# Mutational analysis of a minibinder against Prevent-host-death protein

The target is Prevent-host-death protein from Pseudomonadota.

Target sequence: MAGISANELKIKGVMAIQTALEQHDEAVISVRGKERFVVMDVAHYQYLRECELTAALAESHADIAAGRYVKESAEQHLARLESMG

Starting binder sequence: QVLIEISSPAVQASLRRTTGAPDLRASLIIRPGEDASAEELRALADRALRVLYALWRSGRLDPEGARRISPDTFEFTDPDDPGFVFEVRLAR

Co-folded model of the target and the binder:
């Protein structure tokens, strides 16, 4: 994974990120020698979020098929909400 | 009417990111009809999750995309179909 120091970012600006992402999908920004942030282009980020949605859909399908959920009557739900105010 | 809470690991992670509550356990609450089949439950859950992602990607998961209905529960509405409503519950 490509690394970018905070000083590099200060000196080179966005070009430090652009250069790192030419060869890698993600880069890590370090501040004072500690890894603090991950940077990626928007398309890669959107792809990861679509993957996350796909996994969530698959898990909800499996949960529903296996009965892994909690049922609550509308009356019980309203009572709970009102008690919390 | 019956409410169904779904809180699997991937769903929970998605809800935490979508609601901005990384330290709380999130549950998706959907409202099926009395005789809903498993397929109907899946369709409702799928729809709710897709609405949440769309709102989050558009930056509309603030008061415009959700209404707080109790200290731990937010109500979401599909902007393309106001009759479709679901909730997310956050718990400690």
């Amino acid at each position: 994974m490509a690394g970018i120091s905070a000083n590099e970012l200060k000196i080179k600006g966005v070009m430090a990120i652009q250069t790192a992402l030419e060869q890698h999908d993600e880069a890590v920004i370090s501040v004072r020698g500690k890894e603090r942030f991950v940077v990626m282009d928007v398309a890669h980020y959107q792809y990861l979020r679509e993957c996350e949605l796909t996994a969530a859909l698959a898990e909800s399908h499996a949960d529903i098929a296996a009965g892994r959920y909690v049922k609550e009557s509308a009356e019980q739900h309203l009572a709970r909400l009102e008690s919390m105010g | 009417q019956v409410l169904i809470e779904i809180s699997s690991p991937a769903v929970q992670a998605s809800l935490r990111r979508t609601t901005g509550a990384p330290d709380l356990r999130a549950s998706l609450i959907i409202r099926p009809g009395e005789d809903a089949s498993a397929e109907e439950l899946r369709a409702l859950a799928d729809r709710a999750l897709r609405v949440l992602y769309a709102l989050w990607r558009s930056g509309r998961l603030d008061p415009e995309g959700a209404r707080r209905i109790s200290p731990d529960t937010f109500e979401f509405t599909d902007p393309d179909d106001p009759g479709f409503v679901f909730e997310v519950r956050l718990a400690r």

All structures and outcomes described here are model predictions, untested by experiment.

## L3G/R17G/R57N

The binder's first-strand L3 lies against target H77, while its helical R17 and R57 form salt bridges with target E52 and E50, respectively. Replacing all three is predicted to loosen its grip. G3 makes only a backbone hydrogen bond, now to target V70, and both bridges disappear. Lost packing and charge pairing may each contribute, and the starting design is retained.

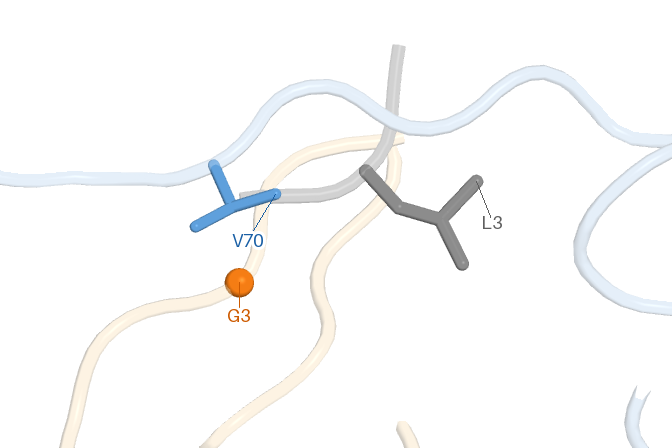
L3G near target V70, with the old binder overlaid on the new pose; old side chains are gray, new ones orange and target residues blue. These views use one predicted model apiece and draw its polar contacts as dashes; the text goes by what most predictions agree on, which may be fewer bonds.

## I4F/R89Q

Binder I4, in the first strand, rests on target Y69, and R89, in the last, meets the like-charged target R80. The mutations make predicted binding far weaker and are discarded. The complex cannot be modelled reliably, so crowding by the larger phenylalanine is only a conjecture.

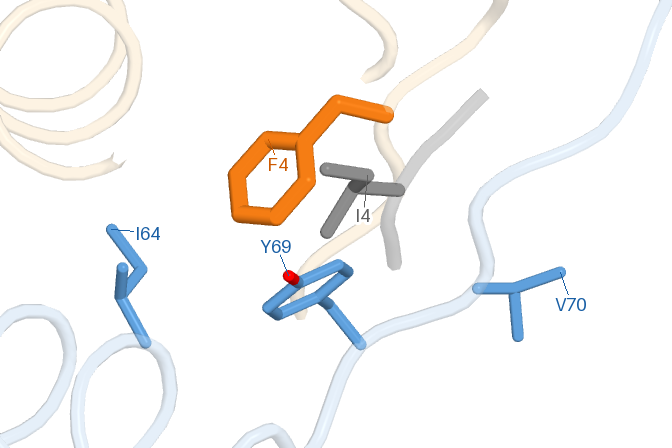
I4F with target I64, Y69 and V70.

## L41N/R42K/R50Y

In the binder's second helix, L41 contacts target I64, R42 contacts H61 and I64, and R50 grazes L53 and L57. Predicted affinity declines sharply, and the mutant is rejected. No dependable binding geometry emerges, although polar asparagine would plausibly cover the hydrophobic I64 poorly.

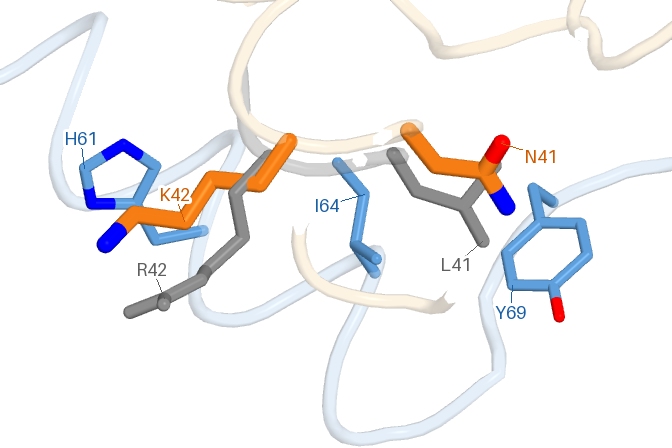
R42K and L41N with target H61, I64 and Y69.

## I4V/S14F/R42Q

Binder I4 touches target Y69, first-helix S14 scarcely reaches E52 and A56, and R42 lies along H61 and I64. This mutant is predicted to outperform the starting design and becomes the best design so far. V4 keeps its contact, F14 settles against target E52, L53 and A56, and Q42 adds a hydrogen bond to the H61 backbone. Fuller coverage of the target helix may explain the gain, though no mutation is isolated.

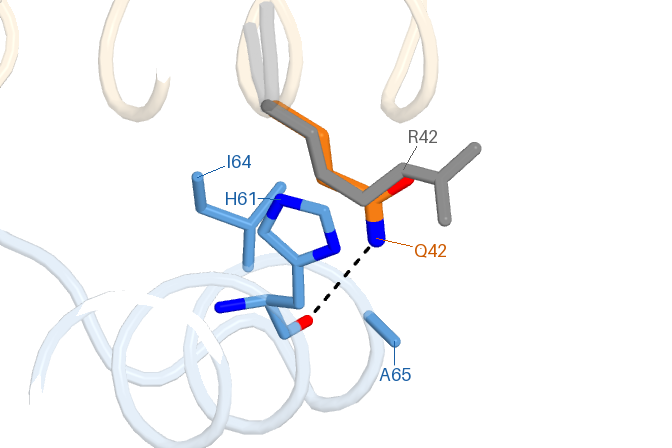
R42Q with target H61, I64 and A65.

## P32A/D46E

Binder P32, in the second strand, has no lasting target contact, and second-helix D46 touches target L57. Taken together, the mutations appear to favor binding in the model and are carried forward. A32 remains off the interface and E46 still meets L57. Elsewhere, binder I29 gains contact with target H77 and binder D72 loses a salt bridge to R80, leaving the improvement without a clear explanation.

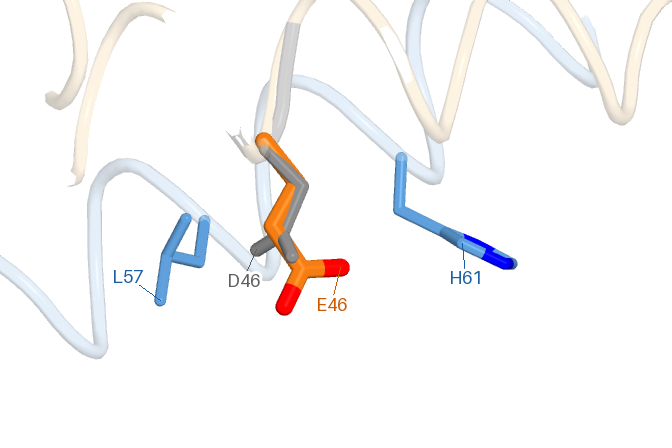
D46E with target L57 and H61.

## Q1M/E5D/L41I

Binder Q1 and E5 form backbone hydrogen bonds with target A74 and V70, while L41 covers I64 and Y69. The altered binder is expected to hold the target less tightly and is set aside. D5 and I41 preserve their contacts, but M1 loses its bond, as do binder S8 with target E59 and Q42 with the H61 backbone. These scattered losses suggest a poorer overall fit.

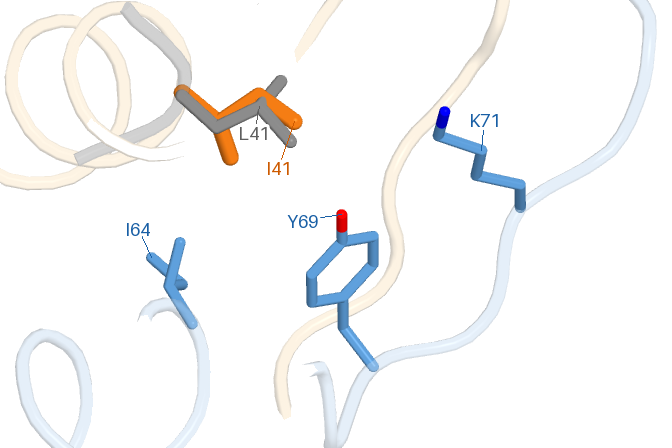
L41I with target I64, Y69 and K71.

## V4I/A13R/F14A

Binder V4 contacts target Y69, first-helix A13 has no consistent partner, and F14 covers L53 and A56. The mutations leave predicted binding about the same and are not adopted. A14 gives up most of the ring's contact, while I4 extends to target K71, and binder R13 and Y53 engage E52. Either these gains compensate or F14 contributes little.

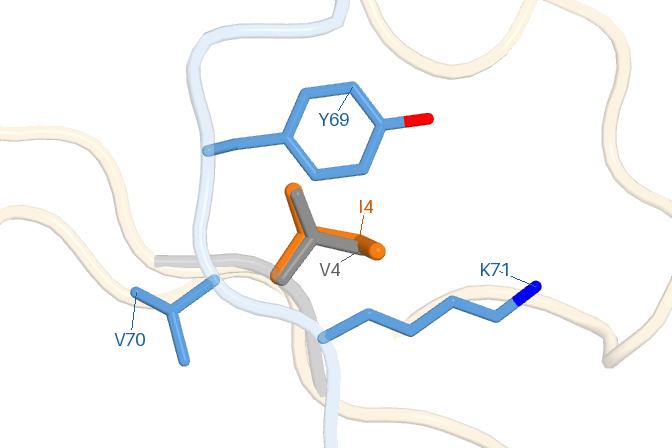
V4I with target Y69, V70 and K71.

## R17V/S70E

Binder R17 pairs with target E52 beside R49, and third-strand S70 touches L81. Predicted affinity falls below that of the best design so far, which is retained. V17 keeps only the R49 contact. E70 still meets target L81, but binder I69 and I29 lose L81 and H77, respectively. A charge beside leucine may unsettle this patch, although the loss at E52 could also matter.

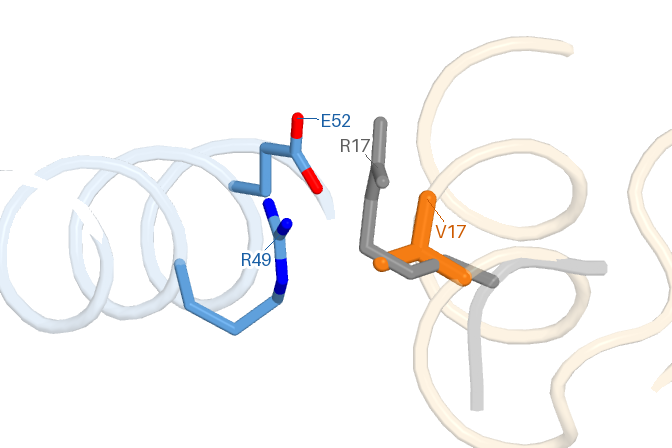
R17V with target R49 and E52.

## I6W/R17F/Q42S

Binder I6, in the first strand, lies against target D63 and I64, R17 bridges to E52, and Q42 hydrogen-bonds to H61. The mutant roughly matches the best design so far in predicted binding and is not kept. W6 hydrogen-bonds to target S60 and reaches Y69, S42 retains a bond to H61, and F17 covers R49 and E52. The salt bridge therefore seems replaceable, at least in this combination.

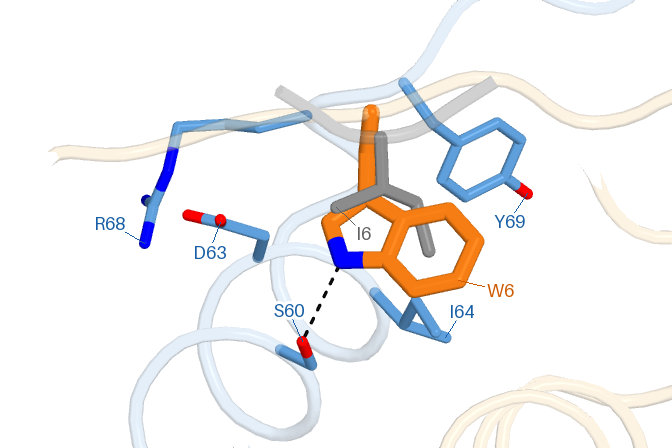
I6W with target S60, D63, I64, R68 and Y69.

## L3Y/R17N/T18L

Binder L3 contacts target A74 and H77, R17 pairs with E52 near the like-charged R49, and neighboring T18 has no stable contact. Together, the mutations appear to strengthen modelled binding, giving a new best design so far. Y3 preserves the leucine's contacts, N17 hydrogen-bonds to target E52, and L18 rests against R49. Binder E5 gains a salt bridge to target R80, while R57 loses its bridge to E50. Offering R49 neutral, partly hydrophobic neighbors may help, but the credit cannot be apportioned.

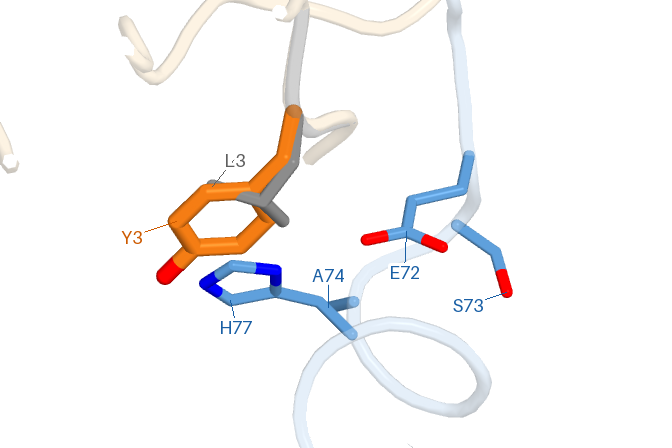
L3Y with target E72, S73, A74 and H77.

## I6L/I30F/L41R

Binder I6 touches target D63 and I64, second-strand I30 makes no regular contact, and L41 covers I64 and Y69. With these replaced, the predicted grip is essentially unchanged, and the mutant is dropped. L6 contacts target S60, I64 and Y69, while F30 only brushes I64. R41 keeps the I64 contact and hydrogen-bonds to Y69, perhaps offsetting repulsion from target K71.

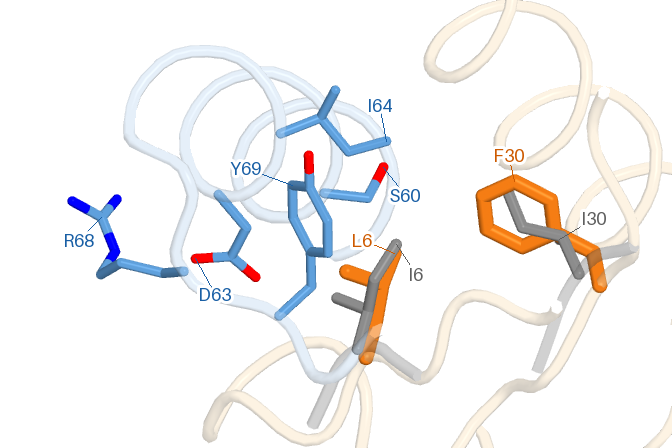
I6L and I30F with target S60, D63, I64, R68 and Y69.

## E46K/E87Q

Binder E46 lies against target L57, and E87, in the last strand, hydrogen-bonds to H77. The pair makes little difference to predicted binding and is not retained. Both interactions survive, suggesting that position 46 works through its aliphatic stem and that position 87 can hydrogen-bond adequately without a charge.

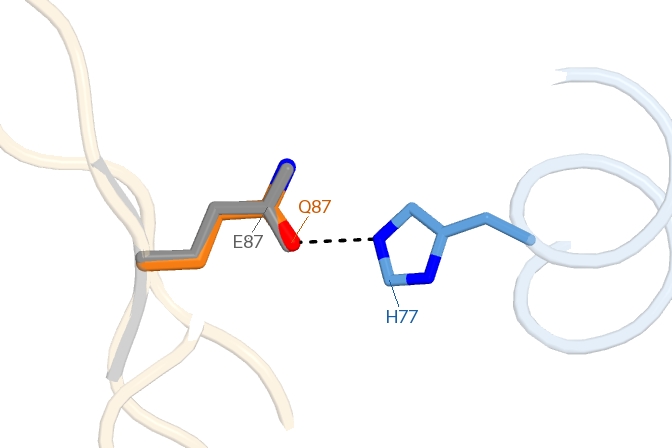
E87Q with target H77.

## N17R/T73R/E87F

Binder N17 and E87 hydrogen-bond to target E52 and H77, respectively, and fourth-strand T73 touches L81. Computed affinity declines, so the mutant is discarded. R17 and R73 form salt bridges with target E52 and E72 but approach the positive R49 and R80. F87 cannot keep the H77 bond, and binder E5 and L18 lose R80 and R49. Repulsion and lost contacts probably outweigh the new bridges.

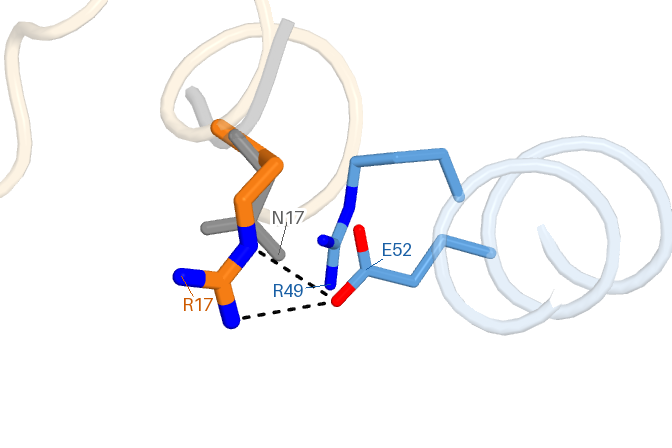
N17R with target R49 and E52.

## Q1I/R57P/P71A

Binder Q1 bonds to the backbone of target A74, R57 touches Q46, and the loop residue P71 contacts M84 and G85. This mutant is predicted to underperform the best design so far and is rejected. I1 keeps its bond, A71 retains only M84, and P57 leaves the interface. Binder W56 also loses target Y45 and Q46, consistent with proline distorting the second helix.

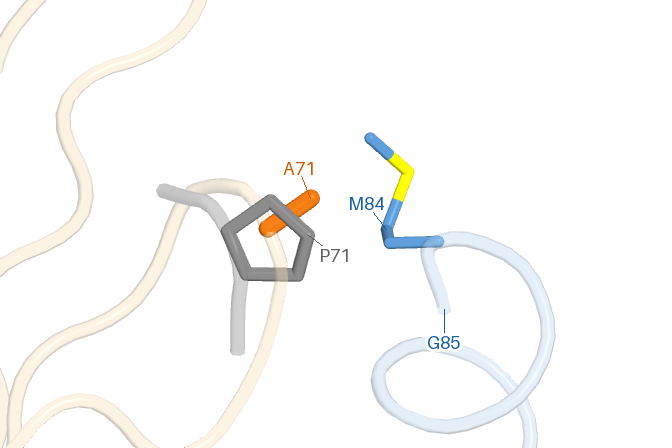
P71A with target M84 and G85.

## R50K/Y53E/D72G

In the binder's second helix, R50 contacts target L57 and Y53 spans R49, E50 and L53, while loop residue D72 touches M84. As a set, the mutations appear to disfavor binding in the model and are not kept. K50 makes only glancing contact and G72 loses M84. E53 retains target L53 but puts a negative charge near E50, a likely cost alongside the loss of the broad ring.

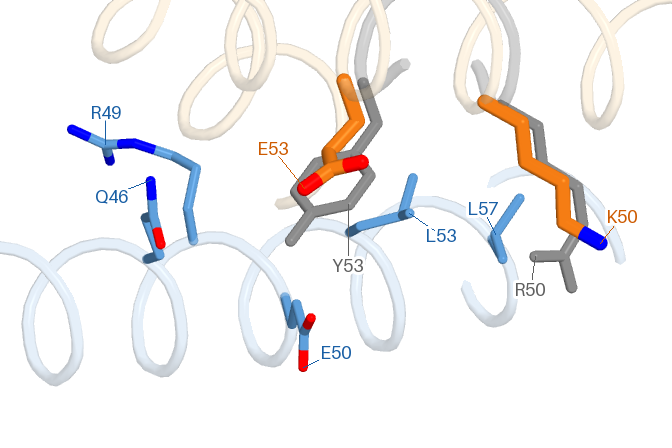
Y53E and R50K with target Q46, R49, E50, L53 and L57.

## A10K/N17D/R50K

Binder A10, in the first helix, contacts target A55 and E59, N17 hydrogen-bonds to E52, and R50 touches L57. The altered binder's predicted hold stays much as it was, and it is not adopted. K10 and K50 preserve their contacts, while D17 still lies against target R49 and E52 but loses the bond and faces a like charge. The tolerance of R50K here points to Y53E or D72G as the previous mutant's liability.

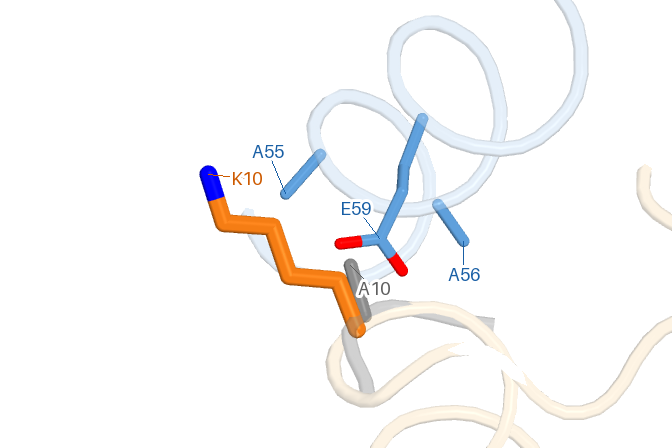
A10K with target A55, A56 and E59.

## I29A/Q42V/D72W

Binder I29 contacts target H77, Q42 bonds to the H61 backbone, and D72 touches M84. The mutations make predicted binding weaker and are discarded. A29 and W72 both lose the target, while V42 stays against H61 and I64 but has no side-chain group for hydrogen bonding. Any of these losses could account for the decline.

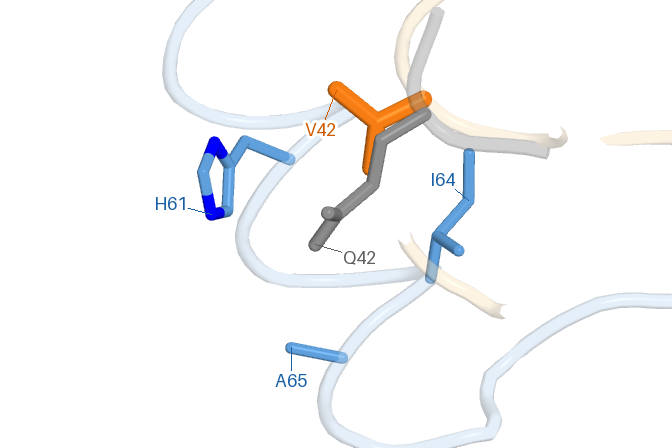
Q42V with target H61, I64 and A65.

## The resulting design and the target's preferences

The best design overall combines I4V/S14F/R42Q, P32A/D46E and L3Y/R17N/T18L. It has a confidently modelled interface and is predicted to bind far better than the starting design.

Final binder sequence: QVYVEISSPAVQAFLRNLTGAPDLRASLIIRAGEDASAEELQALAERALRVLYALWRSGRLDPEGARRISPDTFEFTDPDDPGFVFEVRLAR

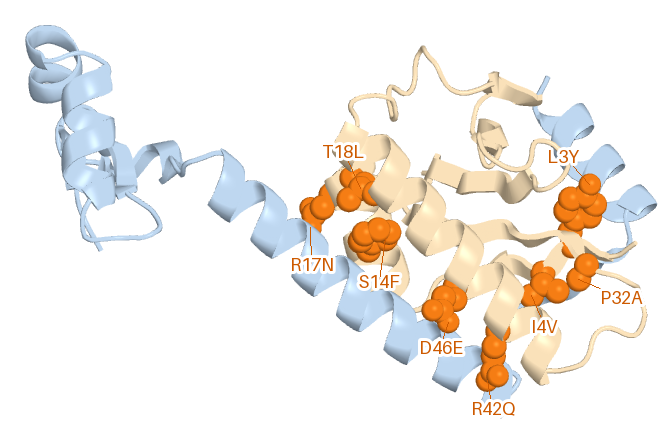
The final complex, with the target pale blue, the binder pale orange and side chains that differ from the start as orange spheres.

Although mutations were tested only in groups, the predictions favor a binder whose first strand pairs with the backbone of target V70, E72 and A74, with tyrosine or leucine at binder position 3 and valine or isoleucine at 4. Along the target's long helix, they favor hydrophobic coverage of L53, A56, L57 and I64 by binder F14, L49, Y53 and L41, although positions 14 and 41 tolerate alternatives in some combinations. Hydrogen-bonding side chains suit binder positions 8, 42 and 87, facing target E59, H61 and H77. Neutral N17 and hydrophobic L18 suit target R49 and E52, while binder I29 and residues 69 to 73 cover the target's last helix.

The predictions argue against acidic residues at binder positions 53 and 70, arginine at 73, proline at 57, and stripping the side chains at 3, 29 and 72. The combinations containing phenylalanine at 4 or asparagine at 41 fare worst. Overall, preserved packing and well-placed hydrogen bonds appear more useful than added salt bridges.